# Fitting an antibody to the tRNA-binding arm of a valyl-tRNA synthetase

Our target was a valyl-tRNA synthetase tRNA-binding arm domain-containing protein from Phocaeicola vulgatus, in a sequence that may be just one domain of it. The site lay mostly on helices, with a little connecting loop, and mixed aromatic and aliphatic side chains with many charged ones.

The target sequence: MTGYINRQNENLLDNIIDRIEYFKGFISKIEEKLKNDSFINKAPESIIKREKQKLEDSKSQLLLLQEKMRTITNE

The starting antibody Fv, heavy and light variable domains: VH: QVQLQESGPGLVAPSQSLSITCTVSGFSPDGHYDNWVRQPPGKGLEWLGMINDKGKTYYNSALKSRLSISKDNSKSQVFLKMNSLHTDDTARYYCAREDEYNRLYWGQGTTVTVSS VL: DIVLTQSPASLSASVGETVTITCRASGNVFGDVAWYQQKQGKSPQLLVYYANNLMDGVPSRFSGSGSGTQYSLKINSLQPDDFGSYYCQHEFAHYTFGGGTKLEIK

A model of the two together, with the target as the first chain:
Amino acid sequence: MTGYINRQNENLLDNIIDRIEYFKGFISKIEEKLKNDSFINKAPESIIKREKQKLEDSKSQLLLLQEKMRTITNE
Amino acid sequence: QVQLQESGPGLVAPSQSLSITCTVSGFSPDGHYDNWVRQPPGKGLEWLGMINDKGKTYYNSALKSRLSISKDNSKSQVFLKMNSLHTDDTARYYCAREDEYNRLYWGQGTTVTVSS
Amino acid sequence: DIVLTQSPASLSASVGETVTITCRASGNVFGDVAWYQQKQGKSPQLLVYYANNLMDGVPSRFSGSGSGTQYSLKINSLQPDDFGSYYCQHEFAHYTFGGGTKLEIK
């Protein structure tokens, strides 16, 4: 019974792993930008605010994906 | 003010490897990423991968197994290598530098033809 | 991965007309959309970044707009120099271009 589901769980897990790596990379790039003195000192406040909003949302998405992965790997 | 120029082999046989050099000159902002993009004849733009000023790389997942991007900061050069070429890899290959606002500044491109 | 779907694939219009090209993202891109113009035989040239910021030197008849998953490039009072291909692009570590829009003058 459970053996027939393992292949679909492997595909779902691969998709989740890819999504996790995507958000980790995206978060890292935003954090580098927010530490860049040229960007922080020159960019309009509205653009900086958008980058911070993207960072916060991306961290939330990453946590949800990591919890979903734990659920799959514990089953 | 940033200028990029690609230099590649022109014609390459199938199953061989492609190597392209991007030479960057002019003012370069901190925190840049250098991108590789290709365009098959009559088709759209396809992103291949990128490398930041510290050597961290990211690749198009569909092509990742065949791609390698590297750089030599002392020569202001970025390198693209692609293995196991097919005729479908025939395209114009661009390097493009990305600034802190995600703005791409493109080279003129170099055409690579994969044919026996 | 976030996919960009660009429409229309091709468009014919007369000088003086106003045209709109759209770019739909498969997920929220938070305004991180750029628009490029590519003339035949040339490299792409940046028009708009962060959805609605016009590059210096780009005519004000070009404008970008949008939020969330829906973005547009509008060209008012189309000029002969405006024909070519247009690409939307979402920058993130993984780098998606739209399929392109070929703008032809009638």

Every structure and binding change I describe came from computation, with nothing measured at the bench. I label antibody residues heavy or light, numbered sequentially along each chain, and all other residues belong to the target. Each candidate was built on the best design so far, the baseline, and compared with it. The first baseline was the starting antibody, which had no reliable pose on the target.

## Heavy Y33R + heavy Y101F

With these substitutions, computed binding stayed about level. In the candidate, heavy R33 in CDR-H1 formed a salt bridge with the target's E32 but also lay against K29, a like charge. Heavy F101 in CDR-H3 rested on the target's F39, K42, A43 and I47.

An arginine between an acid and a lysine may gain and lose at once, although there were no dependable starting contacts to compare. Neither substitution was kept.

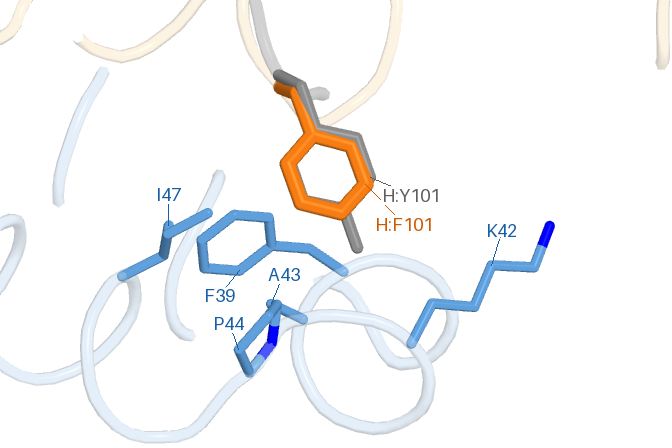
Heavy Y101F near target F39, K42, A43 and I47, with the old side chain gray, the new one orange and target residues blue. Dashes in these pictures mark polar contacts in a single prediction; only those that persist from model to model count as bonds in the text.

## Heavy D53S + light A93Y

Predicted affinity increased with this pair. The antibody now had a defined pose, in which light Y93 in CDR-L3 packed against the target's Y22 and F23 and made a backbone hydrogen bond to Y22. Heavy S53 in CDR-H2 had no consistent contact.

A tyrosine offers aromatic neighbours far more surface than an alanine can, so it was the likelier contributor, though losing the aspartate's charge could also have mattered. Both substitutions entered the baseline.

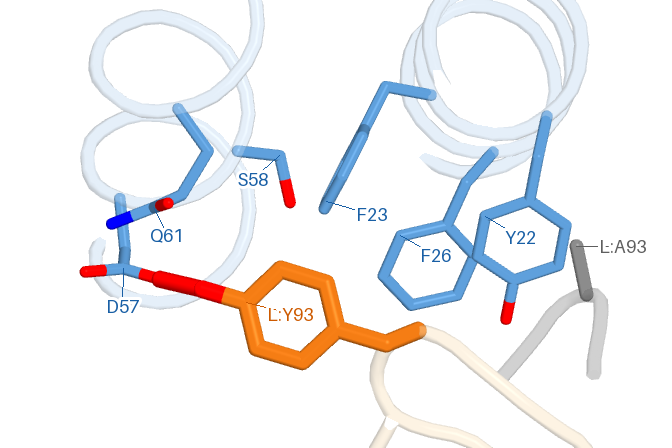
Light A93Y near target Y22, F23 and F26, with the old binder laid onto the new pose.

## Light N53Y

On its own, this CDR-L2 substitution was predicted to be advantageous. The asparagine had only grazed the target's I47, whereas the tyrosine lay against P44 and I47 and hydrogen-bonded to S46. Elsewhere, light F92 gained packing on the target's K29 and I30, and light Y93 on G25, while light E91 lost a salt bridge to K29.

Notice how tyrosine matched this patch, with a ring for the nonpolar residues and a hydroxyl suited to the serine. That plausibly explained the gain, and light Y53 was carried forward.

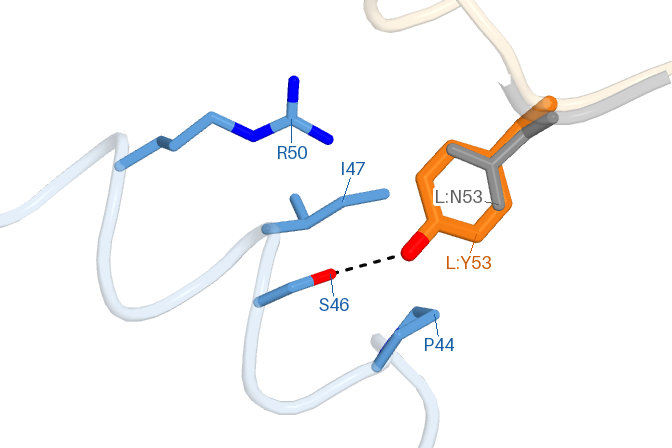
Light N53Y beside target P44, S46, I47 and R50.

## Heavy N102I

Computed binding went down sharply. In CDR-H3, the asparagine had hydrogen-bonded to the target's K33, and the isoleucine merely packed against it. A new backbone hydrogen bond from heavy D30 to the target's N36 did not compensate.

Lysine has a greasy stem but a charged tip, and I would infer that this tip needed a polar partner. The baseline kept its asparagine.

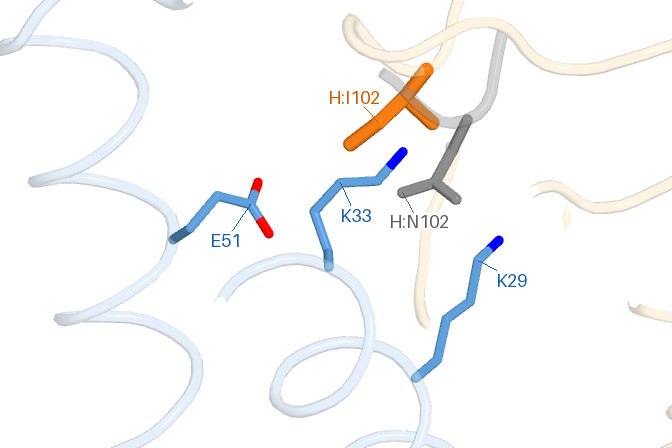
Heavy N102I with target K29, K33 and E51.

## Heavy Y33R + light N52S

Here predicted affinity decreased. Heavy Y33 had packed on the target's K29 and E32 and hydrogen-bonded to E32, but the arginine retained only the packing on K29. In CDR-L2, light S52 lost the asparagine's faint touch on the target's R50. Heavy K56 found a salt bridge with the target's E21, while light F92 slipped off K29 and I30, and light Y93 off G25.

This time the arginine made no salt bridge with E32, so it may have surrendered the tyrosine's contacts for little return. We could not separate the two substitutions, and both were dropped.

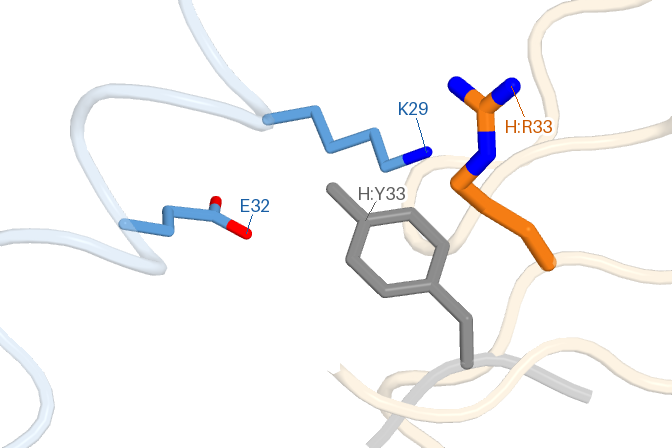
Heavy Y33R next to target K29 and E32.

## Light G31R + light Y53L

This combination was predicted to be severely damaging, and no reliable pose remained. In the baseline, light G31 in CDR-L1 had just brushed the target's R50, and light Y53 had engaged P44, S46 and I47.

There were two suspects. An arginine in place of glycine would bring bulk and positive charge close to R50, and leucine would lack the tyrosine's ring and hydroxyl. The baseline stood.

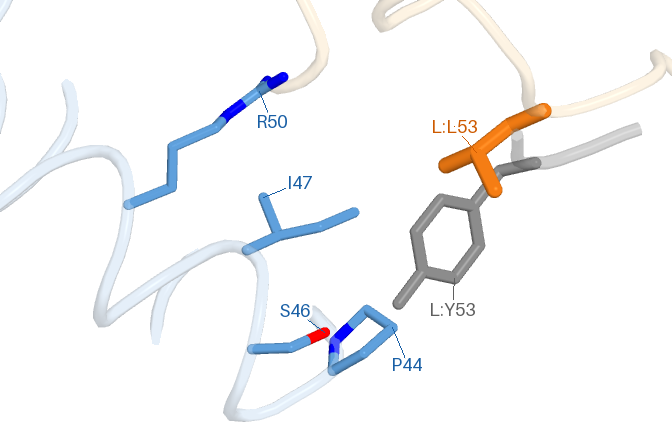
Light Y53L with target P44, S46, I47 and R50.

## Light G31R + light Y93H

Predicted affinity fell steeply, and again the antibody could not be placed with confidence. Light Y93 had been lying against the target's Y22, G25 and F26, a surface that a smaller, more polar histidine might cover poorly.

The recurrence of light G31R cast suspicion on an arginine near the target's R50, but it was never tested alone. Neither substitution went forward.

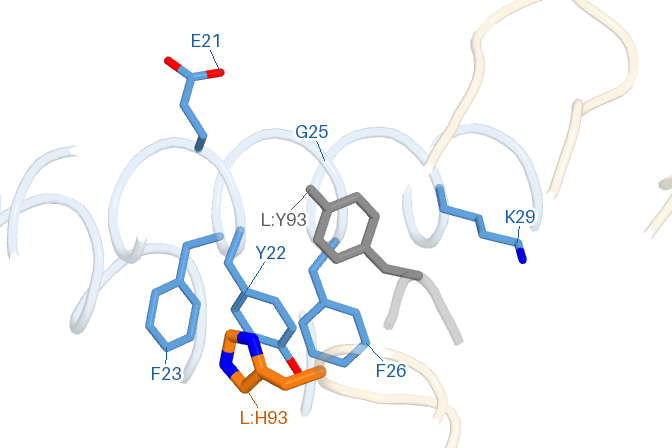
Light Y93H near target Y22, G25 and F26, with the variant laid onto the earlier design's pose.

## Heavy E98R

Computed binding dropped a long way with this charge reversal in CDR-H3. The glutamate had formed a salt bridge with the target's K29, and with arginine the pose became uncertain.

The simplest reading was that attraction had turned into repulsion, with a longer side chain to accommodate as well. Heavy E98 stayed.

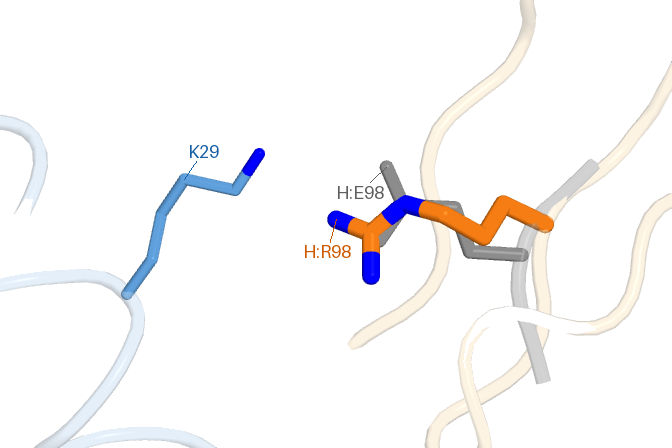
Heavy E98R and target K29.

## Heavy Y101I + light F92L

The pair was predicted to be tolerated, with little net change. Heavy I101 kept the tyrosine's packing on the target's F39 and A43 and added K42. In CDR-L3, light L92 held on to the target's F26 but no longer reached K29 or I30.

Heavy D30 gained a backbone hydrogen bond to the target's N36, and heavy E100 gained packing on S38 and K42. Meanwhile, heavy E98 lost its salt bridge to K29, light F30 left D57, and light H94 left Y22.

Gains and losses may have cancelled. Since the K29 salt bridge could vanish here without an overall penalty, heavy E98R had probably done harm beyond removing it. The baseline was unchanged.

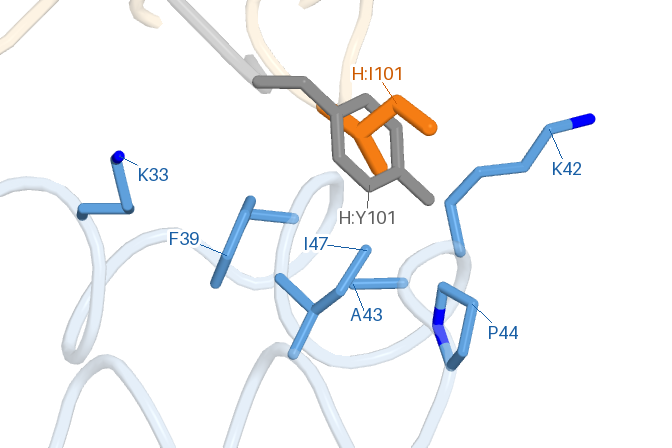
Heavy Y101I among target F39, K42, A43 and I47.

## Light V33L

Predicted affinity was essentially unmoved. Neither valine nor leucine at this CDR-L1 position made a lasting contact with the target, so a conservative swap presumably had little to act on. Valine was retained.

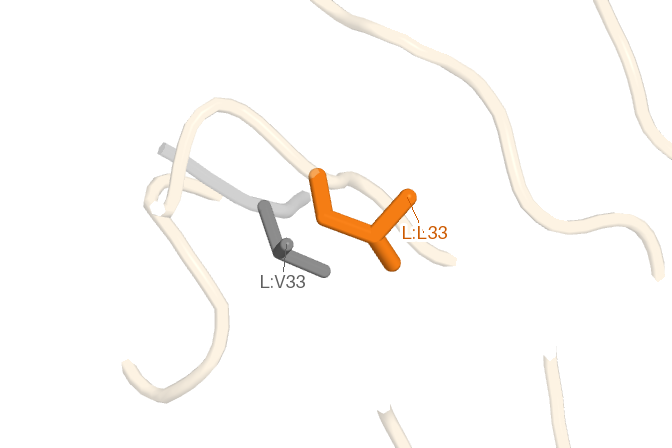
Light V33L, with no target residue close enough to be drawn.

## Light Y50R

This CDR-L2 substitution was predicted to be highly damaging. The tyrosine had hydrogen-bonded to the target's K33, packed on I47 and made a backbone hydrogen bond to R50. The arginine candidate had no dependable pose.

Besides removing a well-connected ring, it would have put a positive charge between a target lysine and a target arginine, a likely source of repulsion. Light Y50 remained.

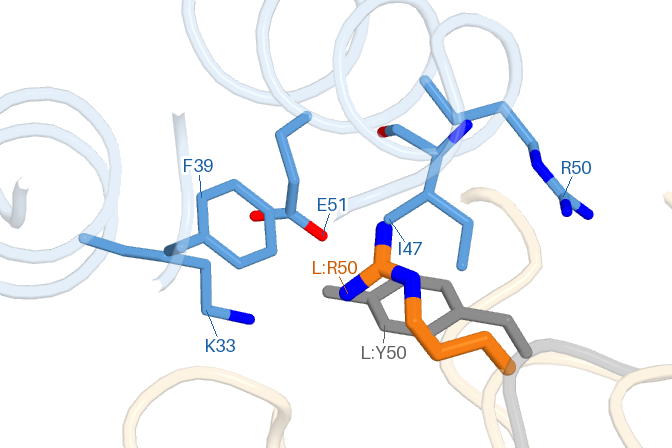
Light Y50R near target K33, I47, R50 and E51, with the variant laid onto the earlier design's pose.

## Heavy N102L

With leucine, computed binding went far down. The asparagine's hydrogen bond to the target's K33 was no longer possible, and the antibody lacked a convincing pose.

Isoleucine and leucine differ in branching, yet both had fared badly, which pointed to the missing polar amide as the common cause. Asparagine was kept again.

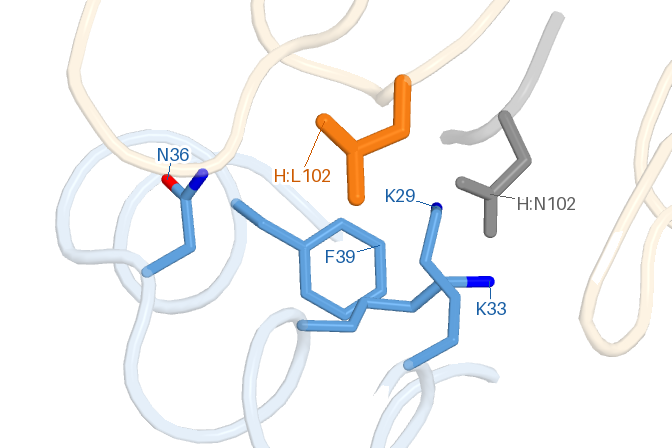
Heavy N102L with target K29, K33, N36 and F39.

## Heavy G31D + heavy K56T

Computed binding went up. Neither position, in CDR-H1 and CDR-H2 respectively, touched the target consistently before or after. The contact that appeared was a distant one, a hydrogen bond from light Y93 to the backbone of the target's Y22.

The contacts did not really explain this result. Both substitutions made the antibody more negative, which might suit a lysine-rich site, but that was conjecture. Both joined the baseline.

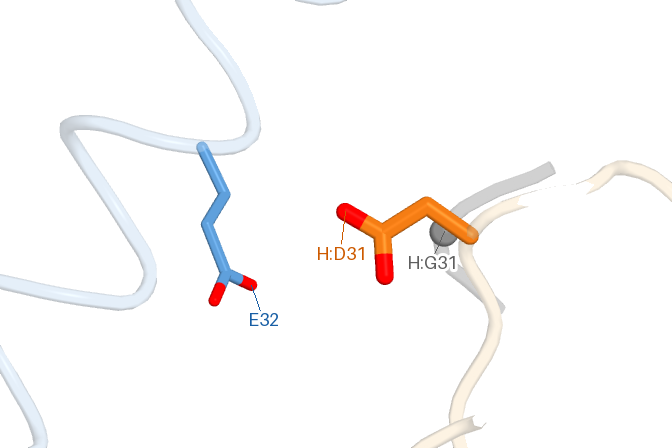
Heavy G31D with target E32.

## Heavy Y58W + light F92Y

These aromatic exchanges increased predicted affinity, and the pose shifted. In CDR-H2, heavy Y58 had packed on the target's G25, and the larger tryptophan also covered Y22. Light Y92 kept the phenylalanine's packing on F26 and K54, gave up K29 and I30, and both packed on and hydrogen-bonded to D57.

With the shift, heavy E100 gained a backbone hydrogen bond to the target's K33, heavy Y101 reached I47, and light F30 reached Q53. Light Y93 lost its packing on G25 and its bond to the backbone of Y22.

The broader ring and the added hydroxyl could each have helped, and the two were carried forward together.

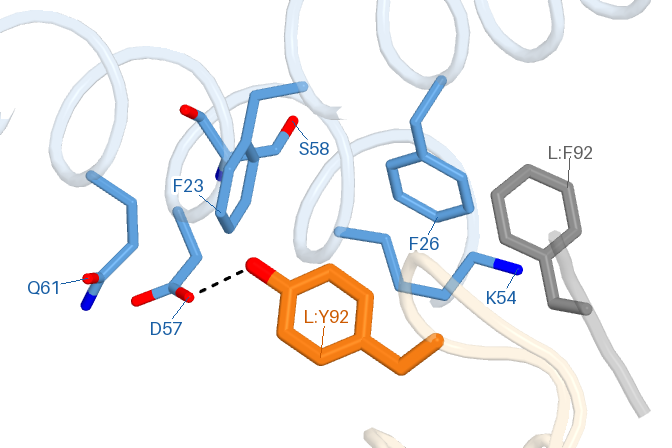
Light F92Y near target F26, K54 and D57, with the old binder laid onto the new pose.

## Heavy K54S + heavy E100S

These serines were predicted to be tolerated, leaving binding much as it was. Heavy position 54 in CDR-H2 had no regular contact either way. In CDR-H3, heavy S100 preserved the glutamate's backbone hydrogen bond to the target's K33 but lost its packing on F39.

A backbone bond can survive a change of side chain, which may be why so little happened. The pair was not adopted.

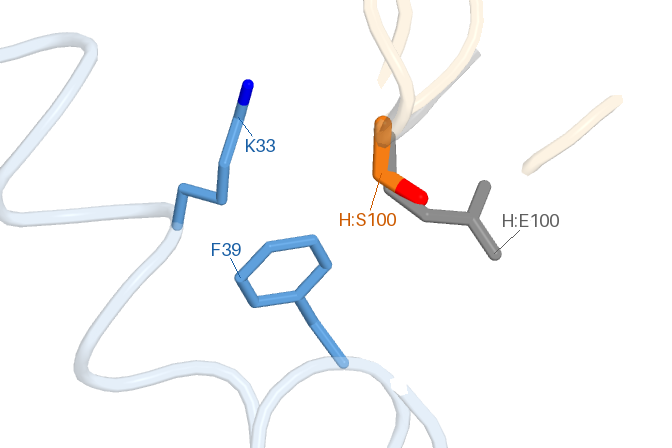
Heavy E100S beside target K33 and F39.

## Light N52Y + light Y92F

For this candidate, computed binding went down. Light Y52, like the asparagine, only skimmed the target's R50. Light F92 still packed on F26 and K54 but lost both the packing and the hydrogen bond with D57. Light H94 gained a backbone hydrogen bond to the target's Y22, while heavy E100 lost its hold on K33 and F39.

The result fitted a useful role for the hydroxyl of light Y92, although the change at light 52 prevented a clean test. Both substitutions were set aside.

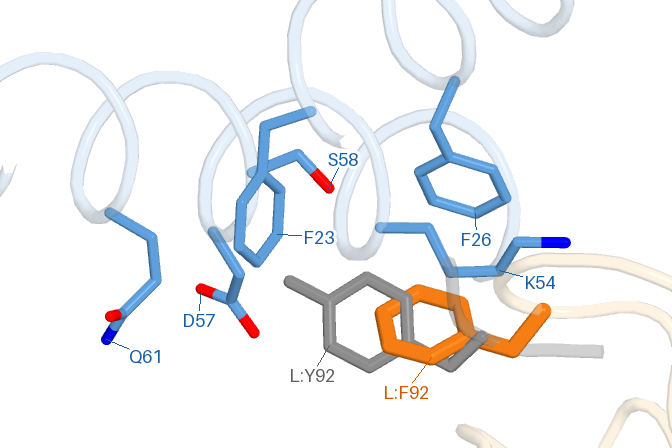
Light Y92F with target F26, K54 and D57.

## What the predictions favored on this target

The best design overall carried heavy G31D + D53S + K56T + Y58W and light N53Y + F92Y + A93Y. Its predicted binding was far better than that of the start, and its modelled interface was moderately confident.

The final sequence: VH: QVQLQESGPGLVAPSQSLSITCTVSGFSPDDHYDNWVRQPPGKGLEWLGMINSKGTTWYNSALKSRLSISKDNSKSQVFLKMNSLHTDDTARYYCAREDEYNRLYWGQGTTVTVSS VL: DIVLTQSPASLSASVGETVTITCRASGNVFGDVAWYQQKQGKSPQLLVYYANYLMDGVPSRFSGSGSGTQYSLKINSLQPDDFGSYYCQHEYYHYTFGGGTKLEIK

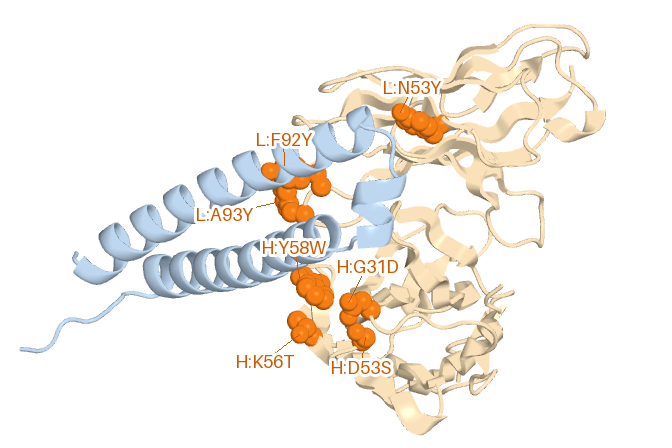
The whole final complex, with the target pale blue, the binder pale orange and side chains that differ from the start as orange spheres.

First, the predictions favored aromatic rings over the target's nonpolar patches, with hydroxyls where polar partners lay alongside. Heavy W58 and light Y93 covered the area around Y22, light Y92 spanned F26, K54 and D57, and light Y53 fitted P44, S46 and I47. Of these, only light Y53 was introduced alone. Heavy position 101, over F39 and A43, seemed less particular, accepting isoleucine in a paired change.

Second, they favored acidic or neutral polar partners for the target's lysines. Heavy E98 paired with K29, heavy N102 and light Y50 hydrogen-bonded to K33, and light D32, never varied, paired with K54. Heavy Y33 lay along K29 and bonded to E32.

Finally, they argued against arginine facing the target's K29, K33 or R50, most clearly at heavy 98 and light 50 and more tentatively at light 31. They also argued against an aliphatic side chain at heavy 102. The favored binder covered the nonpolar surface with rings while giving the neighbouring charges suitable polar partners.